# Mutating a nanobody against an algal glutaredoxin domain

The target was a glutaredoxin domain-containing protein from Chlorellaceae. All structures and binding effects below were model predictions, and experiments might show something different.

Target sequence: MGLGASRLTPEAMSAAKQLVDSTISGNKVVIFSKTYCPYCVKGKRALEKFLPKSKITAIELDGRNDGAAIQDYLLELTGGRSVPRVFIDGQFIGGGDDTDALARNGKLEVMLRNAGVL

Starting nanobody: QVQLQESGGGLVQAGGSLRLSCAASGRTSSINGMGWFRQAPGKEREFVAAILLSNGKTYDADSVKGRFAISRDNAKNTVYLQMNSLKPEDTAVYYCAASSGRVLTPVDSLYKYWGQGTQVTVSS

Modelled complex:
């Protein structure tokens, strides 16, 4: 089987886990994304109402060999495999629609201030 | 399918304490995140605290940090919210919620299961 289907191997899952966990712990604002996805664009725009792009860590899964393994680990971690998956200060805040709703109701700004990025 | 039952609400004077309990039943192996939210009349539902059942990690809202503590008893499928130094502004219906995720979240729309709520009233 090809490497693109290897998300079932323990090694691929362990590597995806390490990458995801280290990314969300090492960066205040993280979005796991695909460049062409409209929901990912929605999530990014919601964050960009408050933050410059330089303060947003975007991991683009469509440009990675391990993209499917990352999505499989994100499914285990968050309960959903879809993109985007957005994290603030290590806490999961949802996908694109969730992030947009939090921006519109004022809660996103509060989360960002509590994380110290505003 | 999971059912959540809150208990321990009531009337308390400012400065007092209460402990809320939330017992989970049904397919409890399908949940890992549990938390508390509250809603005062005329206000939006607000995150209070959450815990991961698998490792005991917690997250508290800034408004209750240092005063409230969430904890778990996995043998009883129960989480607790210890509320100390209560203030009139803590008056609300408190809801227990649960999710399957392995990461903490303060976002109510990400919790699948909800209790019916228990009233906490803090008199001045």
């Amino acid at each position: 089987m090809g490497l693109g289907a290897s998300r079932l191997t323990p090694e691929a899952m362990s590597a995806a886990k390490q990458l995801v966990d280290s990314t969300i712990s090492g960066n205040k604002v993280v979005i796991f994304s695909k460049t062409y996805c409209p929901y990912c664009v929605k999530g990014k725009r919601a964050l960009e109402k408050f933050l410059p792009k330089s303060k947003i860590t975007a991991i683009e899964l469509d440009g990675r060999n391990d993209g499917a393994a990352i999505q499989d680990y994100l499914l285990e971690l968050t309960g959903g495999r879809s993109v985007p998956r957005v994290f603030i200060d290590g806490q999961f805040i949802g996908g694109g629609d969730d992030t947009d709703a939090l921006a519109r109701n004022g809660k996103l700004e509060v989360m960002l201030r509590n994380a110290g990025v505003l | 399918q999971v059912q959540l039952q809150e208990s321990g609400g009531g009337l308390v004077q400012a400065g007092g304490s209460l402990r809320l309990s939330c017992a989970a039943s049904g397919r409890t192996s399908s949940i890992n995140g549990m938390g508390w939210f509250r809603q005062a009349p005329g206000k939006e539902r607000e995150f209070v605290a959450a815990i991961l059942l698998s490792n005991g990690k917690t997250y508290d809202a800034d408004s209750v940090k240092g005063r409230f503590a969430i904890s778990r008893d996995n043998a009883k499928n129960t989480v607790y919210l210890q509320m100390n130094s209560l203030k009139p502004e803590d008056t609300a219906v408190y809801y227990c919620a649960a999710s399957s995720g392995r990461v903490l979240t303060p976002v109510d729309s990400l919790y699948k299961y909800w209790g019916q709520g228990t009233q906490v009233t803090v008199s001045s």

Residues are numbered sequentially along each chain, not by an antibody scheme.

The starting nanobody met the target mainly through CDR3. Its R102 lay against target E76 and L77, and V103 against L77, F87 and F92. Binder L104 and T105 hydrogen-bonded to the backbone of F92, on a target strand. Further along the loop, P106 touched target Q91, V107 met I93 and L102, and L110 covered F92, I93 and G94. Outside CDR3, binder Y59 in CDR2 rested on target Q91, while framework residues E44 and R45 engaged target K107. This design was the first running best.

## 1. Y59G

Binder Y59, whose ring rested on target Q91, became glycine. The modelled interaction got much weaker. G59 made no lasting contact, and binder V103 lost its hold on target L77, F87 and F92. New contacts from binder T105 to target Q91 and binder S109 to target D98 did not compensate. A side chain at 59 may have helped keep CDR3 seated.

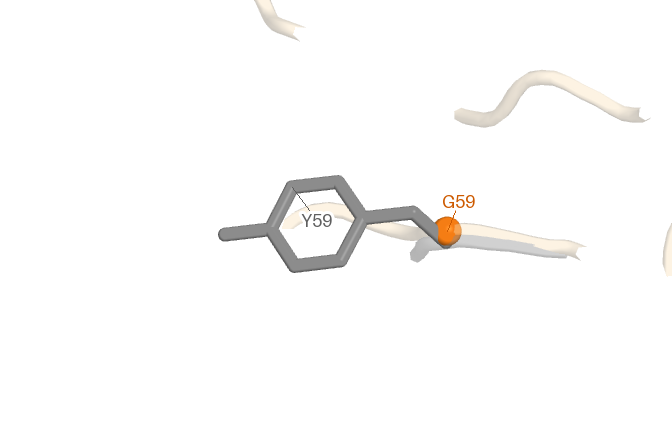
Y59G, with the old binder laid onto the new pose, the old side chain gray and the new residue orange; target residues, blue in close-ups, are too distant to appear. Dashes in these pictures mark polar contacts in a single prediction; the description keeps to bonds found in a majority of the models.

## 2. L104Y and T105I

Binder L104 and T105, both hydrogen-bonded to the target's F92 backbone, became tyrosine and isoleucine. This variant was expected to be a far weaker binder. It could not be placed reliably on the target. Isoleucine lacks threonine's hydroxyl and tyrosine adds bulk, so either mutation could have disturbed the pairing with the strand.

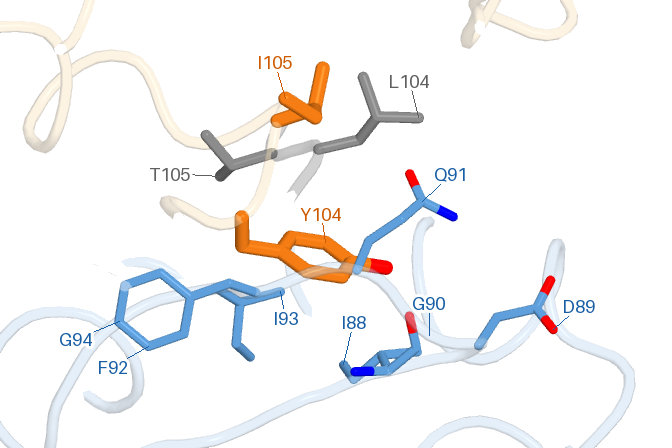
L104Y and T105I laid onto the earlier pose, beside target I88 through G94.

## 3. V103L

Leucine replaced binder V103, which nestled among target L77, F87 and F92. The modelled interaction weakened sharply, and no dependable pose emerged. Both residues are hydrophobic, but leucine reaches further and branches later, suggesting that this patch was sensitive to shape.

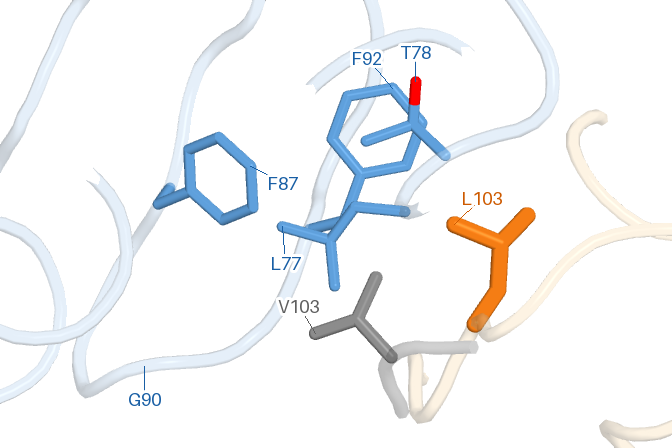
V103L laid onto the earlier pose, with target L77, T78, F87, G90 and F92.

## 4. P106I and L110V

Binder P106, next to target Q91, became isoleucine, and binder L110, spanning target F92 to G94, became valine. A much weaker binder was predicted. I106 touched target M111 instead of Q91, and V110 reached only F92. Binder E44 also lost its salt bridge to target K107, and binder R102 its packing against target L77. The shorter reach at 110 or the loss of proline's rigidity could have been responsible.

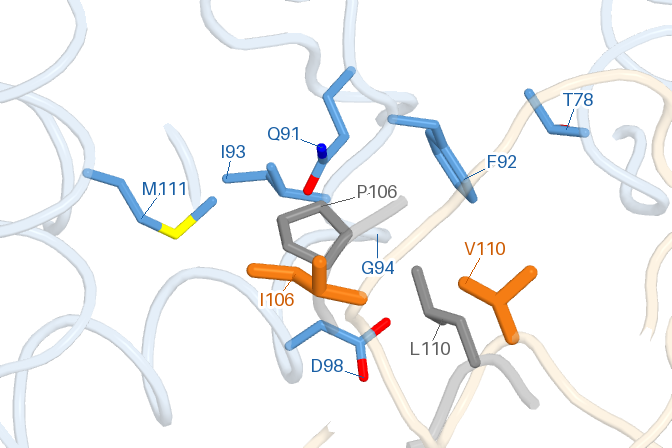
P106I and L110V near target Q91, F92, I93, G94 and M111.

## 5. V103N

Binder V103, in the hydrophobic patch of target L77, F87 and F92, became asparagine. The modelled interaction got weaker. N103 touched target L77, Q91 and F92 and hydrogen-bonded to the backbones of L77, G90 and F92. However, it no longer met F87, and binder L104 lost its backbone bond to F92. The new bonds probably did not repay the cost of burying a polar amide.

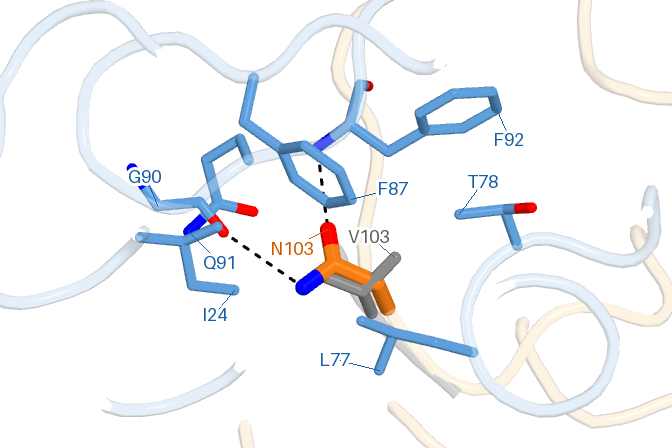
V103N among target L77, F87, G90, Q91 and F92.

## 6. T105A

Alanine replaced binder T105, whose side chain hydrogen-bonded to the backbone of target F92. The variant was expected to bind far more weakly, and its position on the target was uncertain. Because this mutation stood alone, it suggested that threonine's hydroxyl, perhaps helped by its branched shape, anchored the loop.

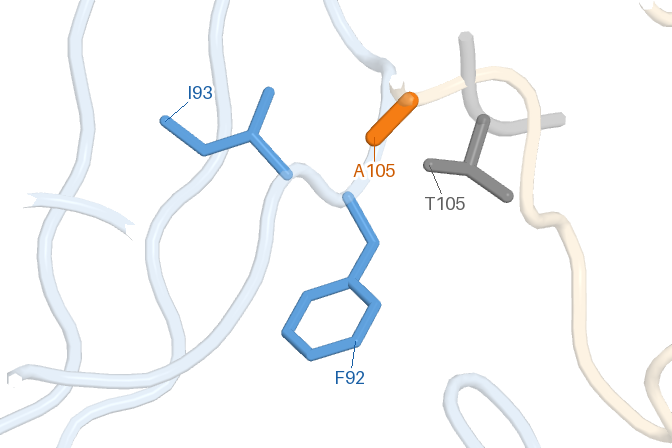
T105A beside target F92 and I93.

## 7. Y59L

Binder Y59, resting on target Q91, became leucine. The modelled interaction got stronger. L59 still leaned on Q91, so the contacts did not explain the gain. Taken with Y59G, the result suggested that this position needed enough side chain to reach Q91, though not necessarily a ring. Y59L was carried forward in the new running best.

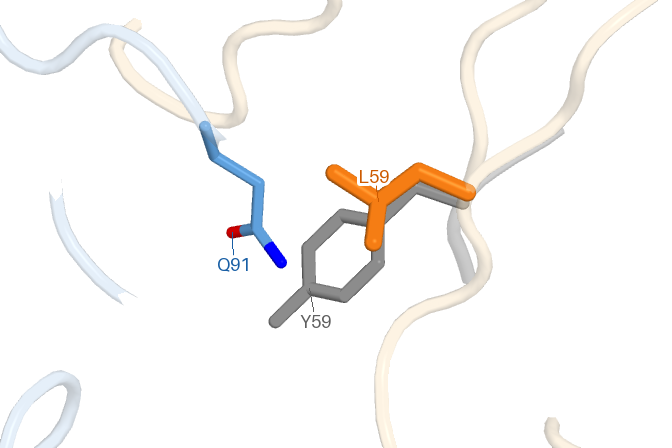
Y59L next to target Q91.

## 8. T105Q and D108W

Binder T105, bonded to the target's F92 backbone, became glutamine, while binder D108, which had no persistent contact, became tryptophan. The result was expected to be a much weaker binder. No convincing arrangement of the complex was found. Glutamine's polar group may have sat too far out to replace threonine's, although the bulky tryptophan could also have interfered.

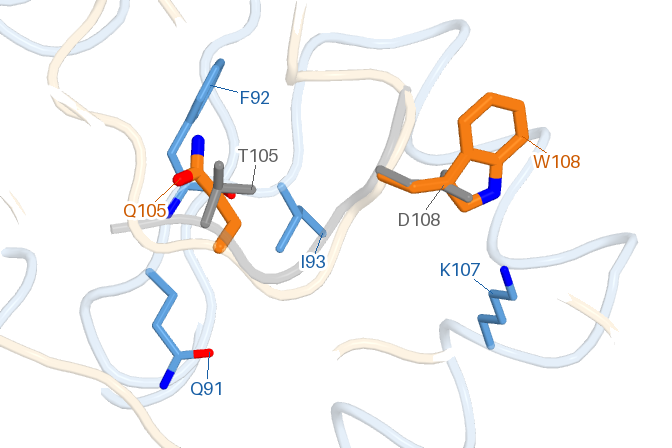
T105Q and D108W laid onto the earlier pose, with target Q91, F92, I93 and K107.

## 9. L110F

Phenylalanine replaced binder L110, which lay across target F92, I93 and G94. The modelled interaction became far weaker, with no well-defined pose. A broad, rigid ring may not have fitted where leucine lay close against the strand.

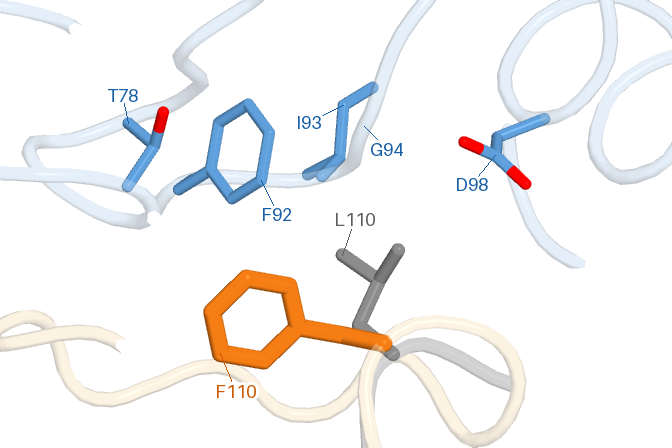
L110F with target T78, F92, I93, G94 and D98.

## 10. L104P

Binder L104, paired backbone to backbone with target F92, became proline. Predicted binding fell steeply, and the nanobody could not be positioned with confidence. Proline has no backbone NH and restricts the chain's geometry, either of which could have prevented pairing with the strand.

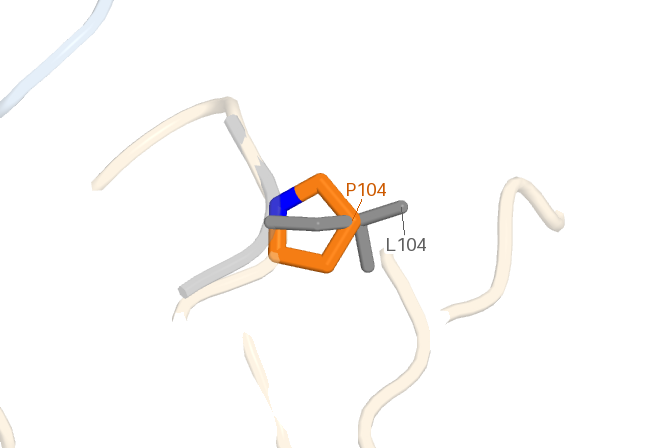
L104P, with no target residue close enough to be drawn.

## 11. L59Y and G101L

Binder L59, against target Q91, returned to tyrosine, and binder G101, which only grazed target L77 and T78, became leucine. This variant was expected to be a stronger binder. L101 settled against target T78 and F92, while Y59 touched target D89 and Q91 and hydrogen-bonded to D89. Binder P106 gained contact with target Q91 and M111, and binder V107 with M111. The salt bridge from binder E44 to target K107 was lost, as was binder L110's contact with target G94.

Leucine at 101 probably filled space that glycine had left empty beside F92. The variant became the running best, carrying Y59 and L101 forward.

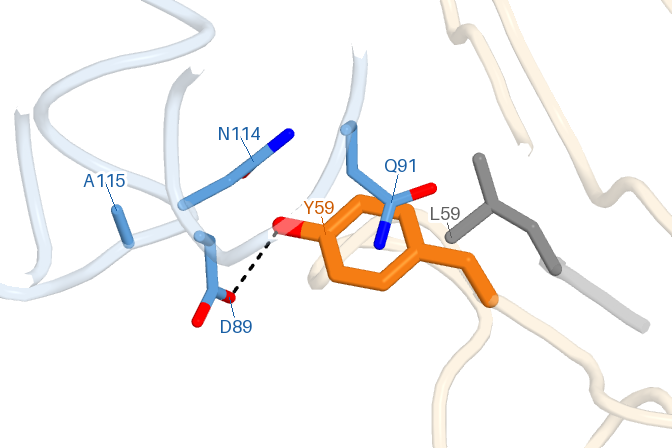
L59Y with target D89, Q91, N114 and A115.

## 12. L104W and V107I

Binder L104, which touched target Q91 and paired with F92, became tryptophan. Binder V107, against target I93, L102 and M111, became isoleucine. The modelled interaction got much weaker. Both new residues kept those contacts, but binder Y59 lost its hold on target D89 and Q91. Added bulk at either site may have shifted CDR2 away.

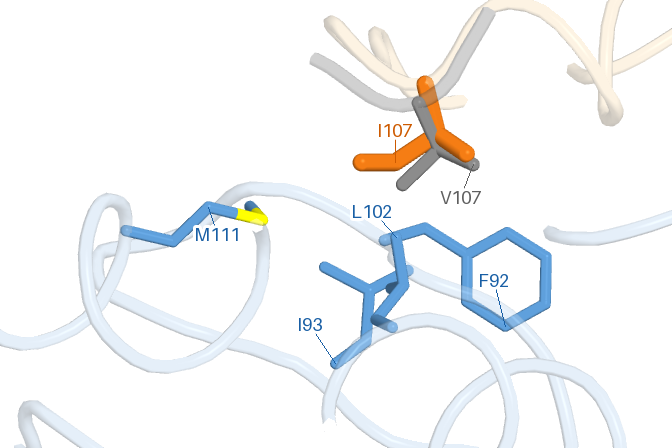
V107I among target F92, I93, L102 and M111.

## 13. Y59L and L101M

Binder Y59, engaged with target D89 and Q91, became leucine, and binder L101, against target T78 and F92, became methionine. The modelled interaction was about as strong as before, and the running best stayed unchanged.

M101 kept the same target partners, while L59 retained only Q91. Binder E44 and L110 regained target K107 and G94, respectively. Binder D62 and P106 lost target N114 and M111, and binder D108 lost its salt bridge to target K107. These exchanges may have balanced out, with methionine filling much the same space as leucine.

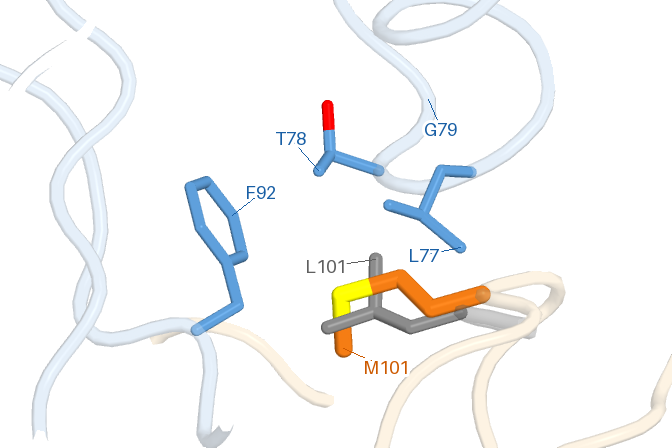
L101M beside target L77, T78, G79 and F92.

## 14. L104K and V107G

Lysine replaced binder L104, alongside target Q91 and F92, and glycine replaced binder V107, against target I93, L102 and M111. A far weaker binder was expected, and no trustworthy pose was obtained. Glycine removed a hydrophobic side chain and probably loosened the loop, though the new charge at 104 could also have contributed.

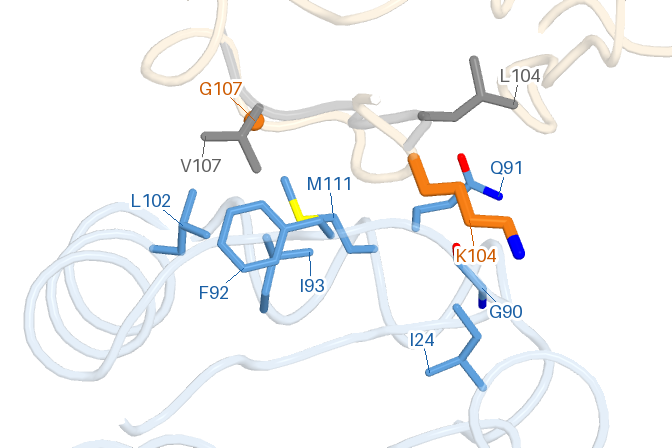
L104K and V107G laid onto the earlier pose, near target Q91, F92, I93, L102 and M111.

## 15. R102T

Binder R102, which lay along target E76 and L77 and shared a backbone hydrogen bond with L77, became threonine. The modelled interaction weakened greatly. T102 kept that bond and added others to the E76 and L77 backbones, but the packing was gone, and binder L101 lost target F92. Arginine's long side chain apparently offered surface contact that extra hydrogen bonds could not replace.

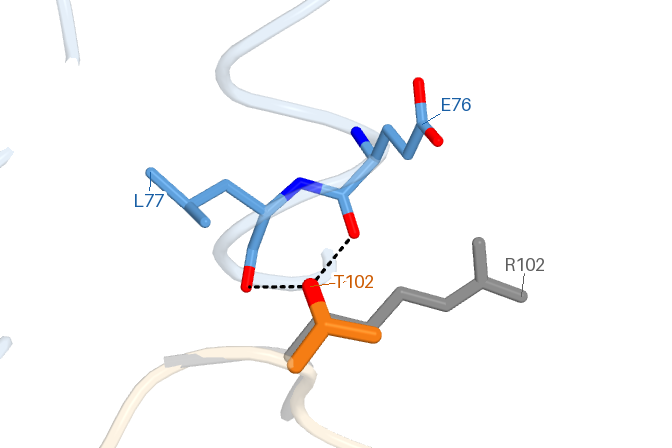
R102T with target E76 and L77.

## 16. R102H

The same binder arginine, lying against target E76 and L77, became histidine. This variant was expected to be a weaker binder. H102 preserved the backbone bond and packing with L77 but did not reach E76. Keeping part of the packing may explain why histidine cost less than threonine.

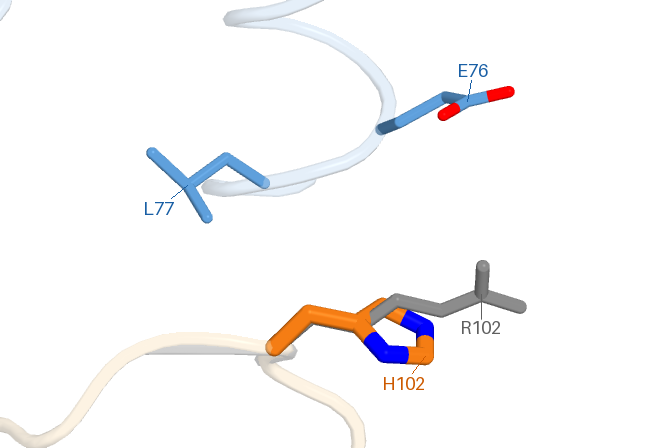
R102H with target E76 and L77.

## 17. V107P and L110R

Binder V107, touching target I93, L102 and M111, became proline, and binder L110, touching target F92 and I93, became arginine. The modelled interaction got far weaker, leaving the binding geometry unresolved. Proline may have distorted the loop, or arginine may have brought an unpaired charge onto a nonpolar surface.

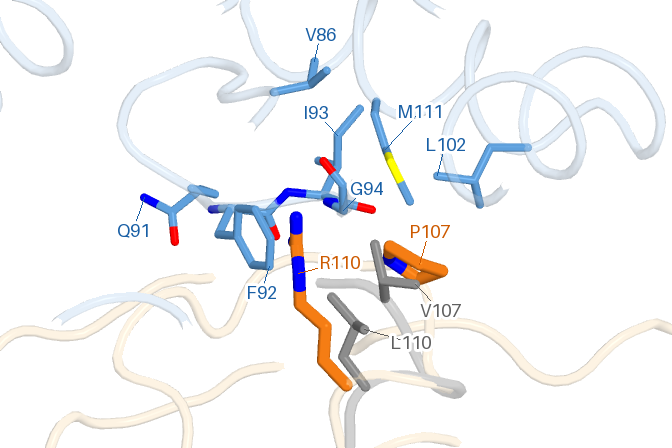
V107P and L110R laid onto the earlier pose, near target F92, I93, G94, L102 and M111.

## 18. P106N and V107D

Binder P106, against target Q91 and M111, became asparagine, and binder V107, against target I93, L102 and M111, became aspartate. The variant was expected to be a much weaker binder and had no reliable placement. Burying a carboxylate among hydrophobic residues was a likely cost, but it could not be separated from the loss of proline.

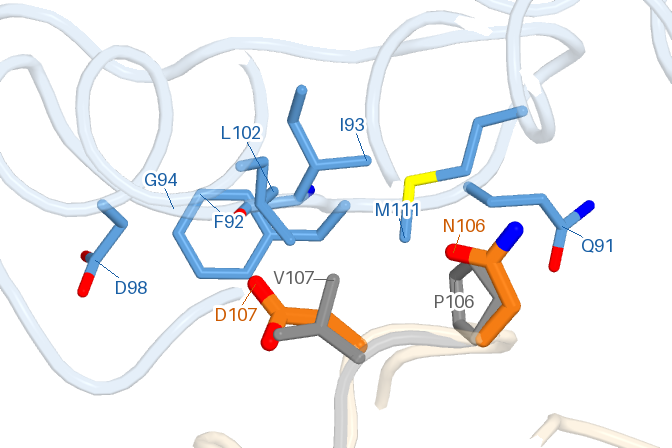
P106N and V107D laid onto the earlier pose, near target Q91, I93, D98, L102 and M111.

## The final design

The overall best was variant 11: QVQLQESGGGLVQAGGSLRLSCAASGRTSSINGMGWFRQAPGKEREFVAAILLSNGKTYDADSVKGRFAISRDNAKNTVYLQMNSLKPEDTAVYYCAASSLRVLTPVDSLYKYWGQGTQVTVSS

Its interface was predicted with confidence, and it was expected to be a far stronger binder than the start. Since position 59 had returned to tyrosine, G101L was the only difference between them, which isolated it as the source of that gain.

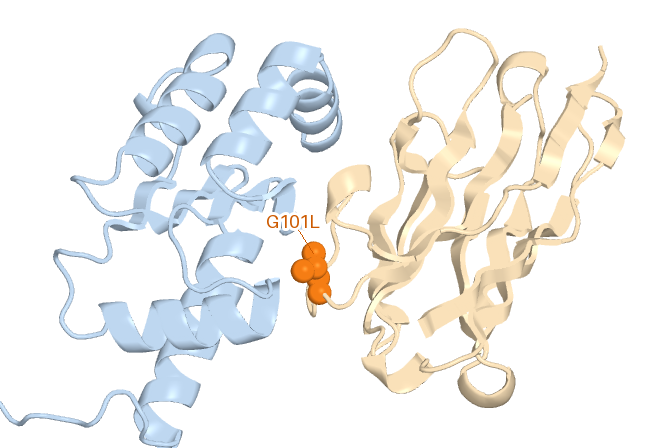
The whole final complex, with the target pale blue, the binder pale orange and the changed side chain, binder L101, as orange spheres.

## What this target wants from a binder

The predictions favored a CDR3 that paired with the target's F92 backbone and surrounded it with closely fitting hydrophobic side chains. At binder 101, leucine served better than glycine against target T78 and F92, and methionine appeared comparable in a paired change. Single mutations supported a long arginine at binder 102, a compact valine at 103, threonine at 105 and leucine over phenylalanine at 110. Binder 59 did well with tyrosine or leucine reaching target Q91.

The predictions also favored keeping binder L104, P106 and V107, although most of that evidence came from paired mutations. They disfavored proline at binder 104, glycine at 59, extra bulk at sites already filled, and polar or charged groups facing the target's hydrophobic patches. Added hydrogen bonds did not make up for lost packing, and the clearest modelled gain came from covering unused surface while preserving the backbone pairing.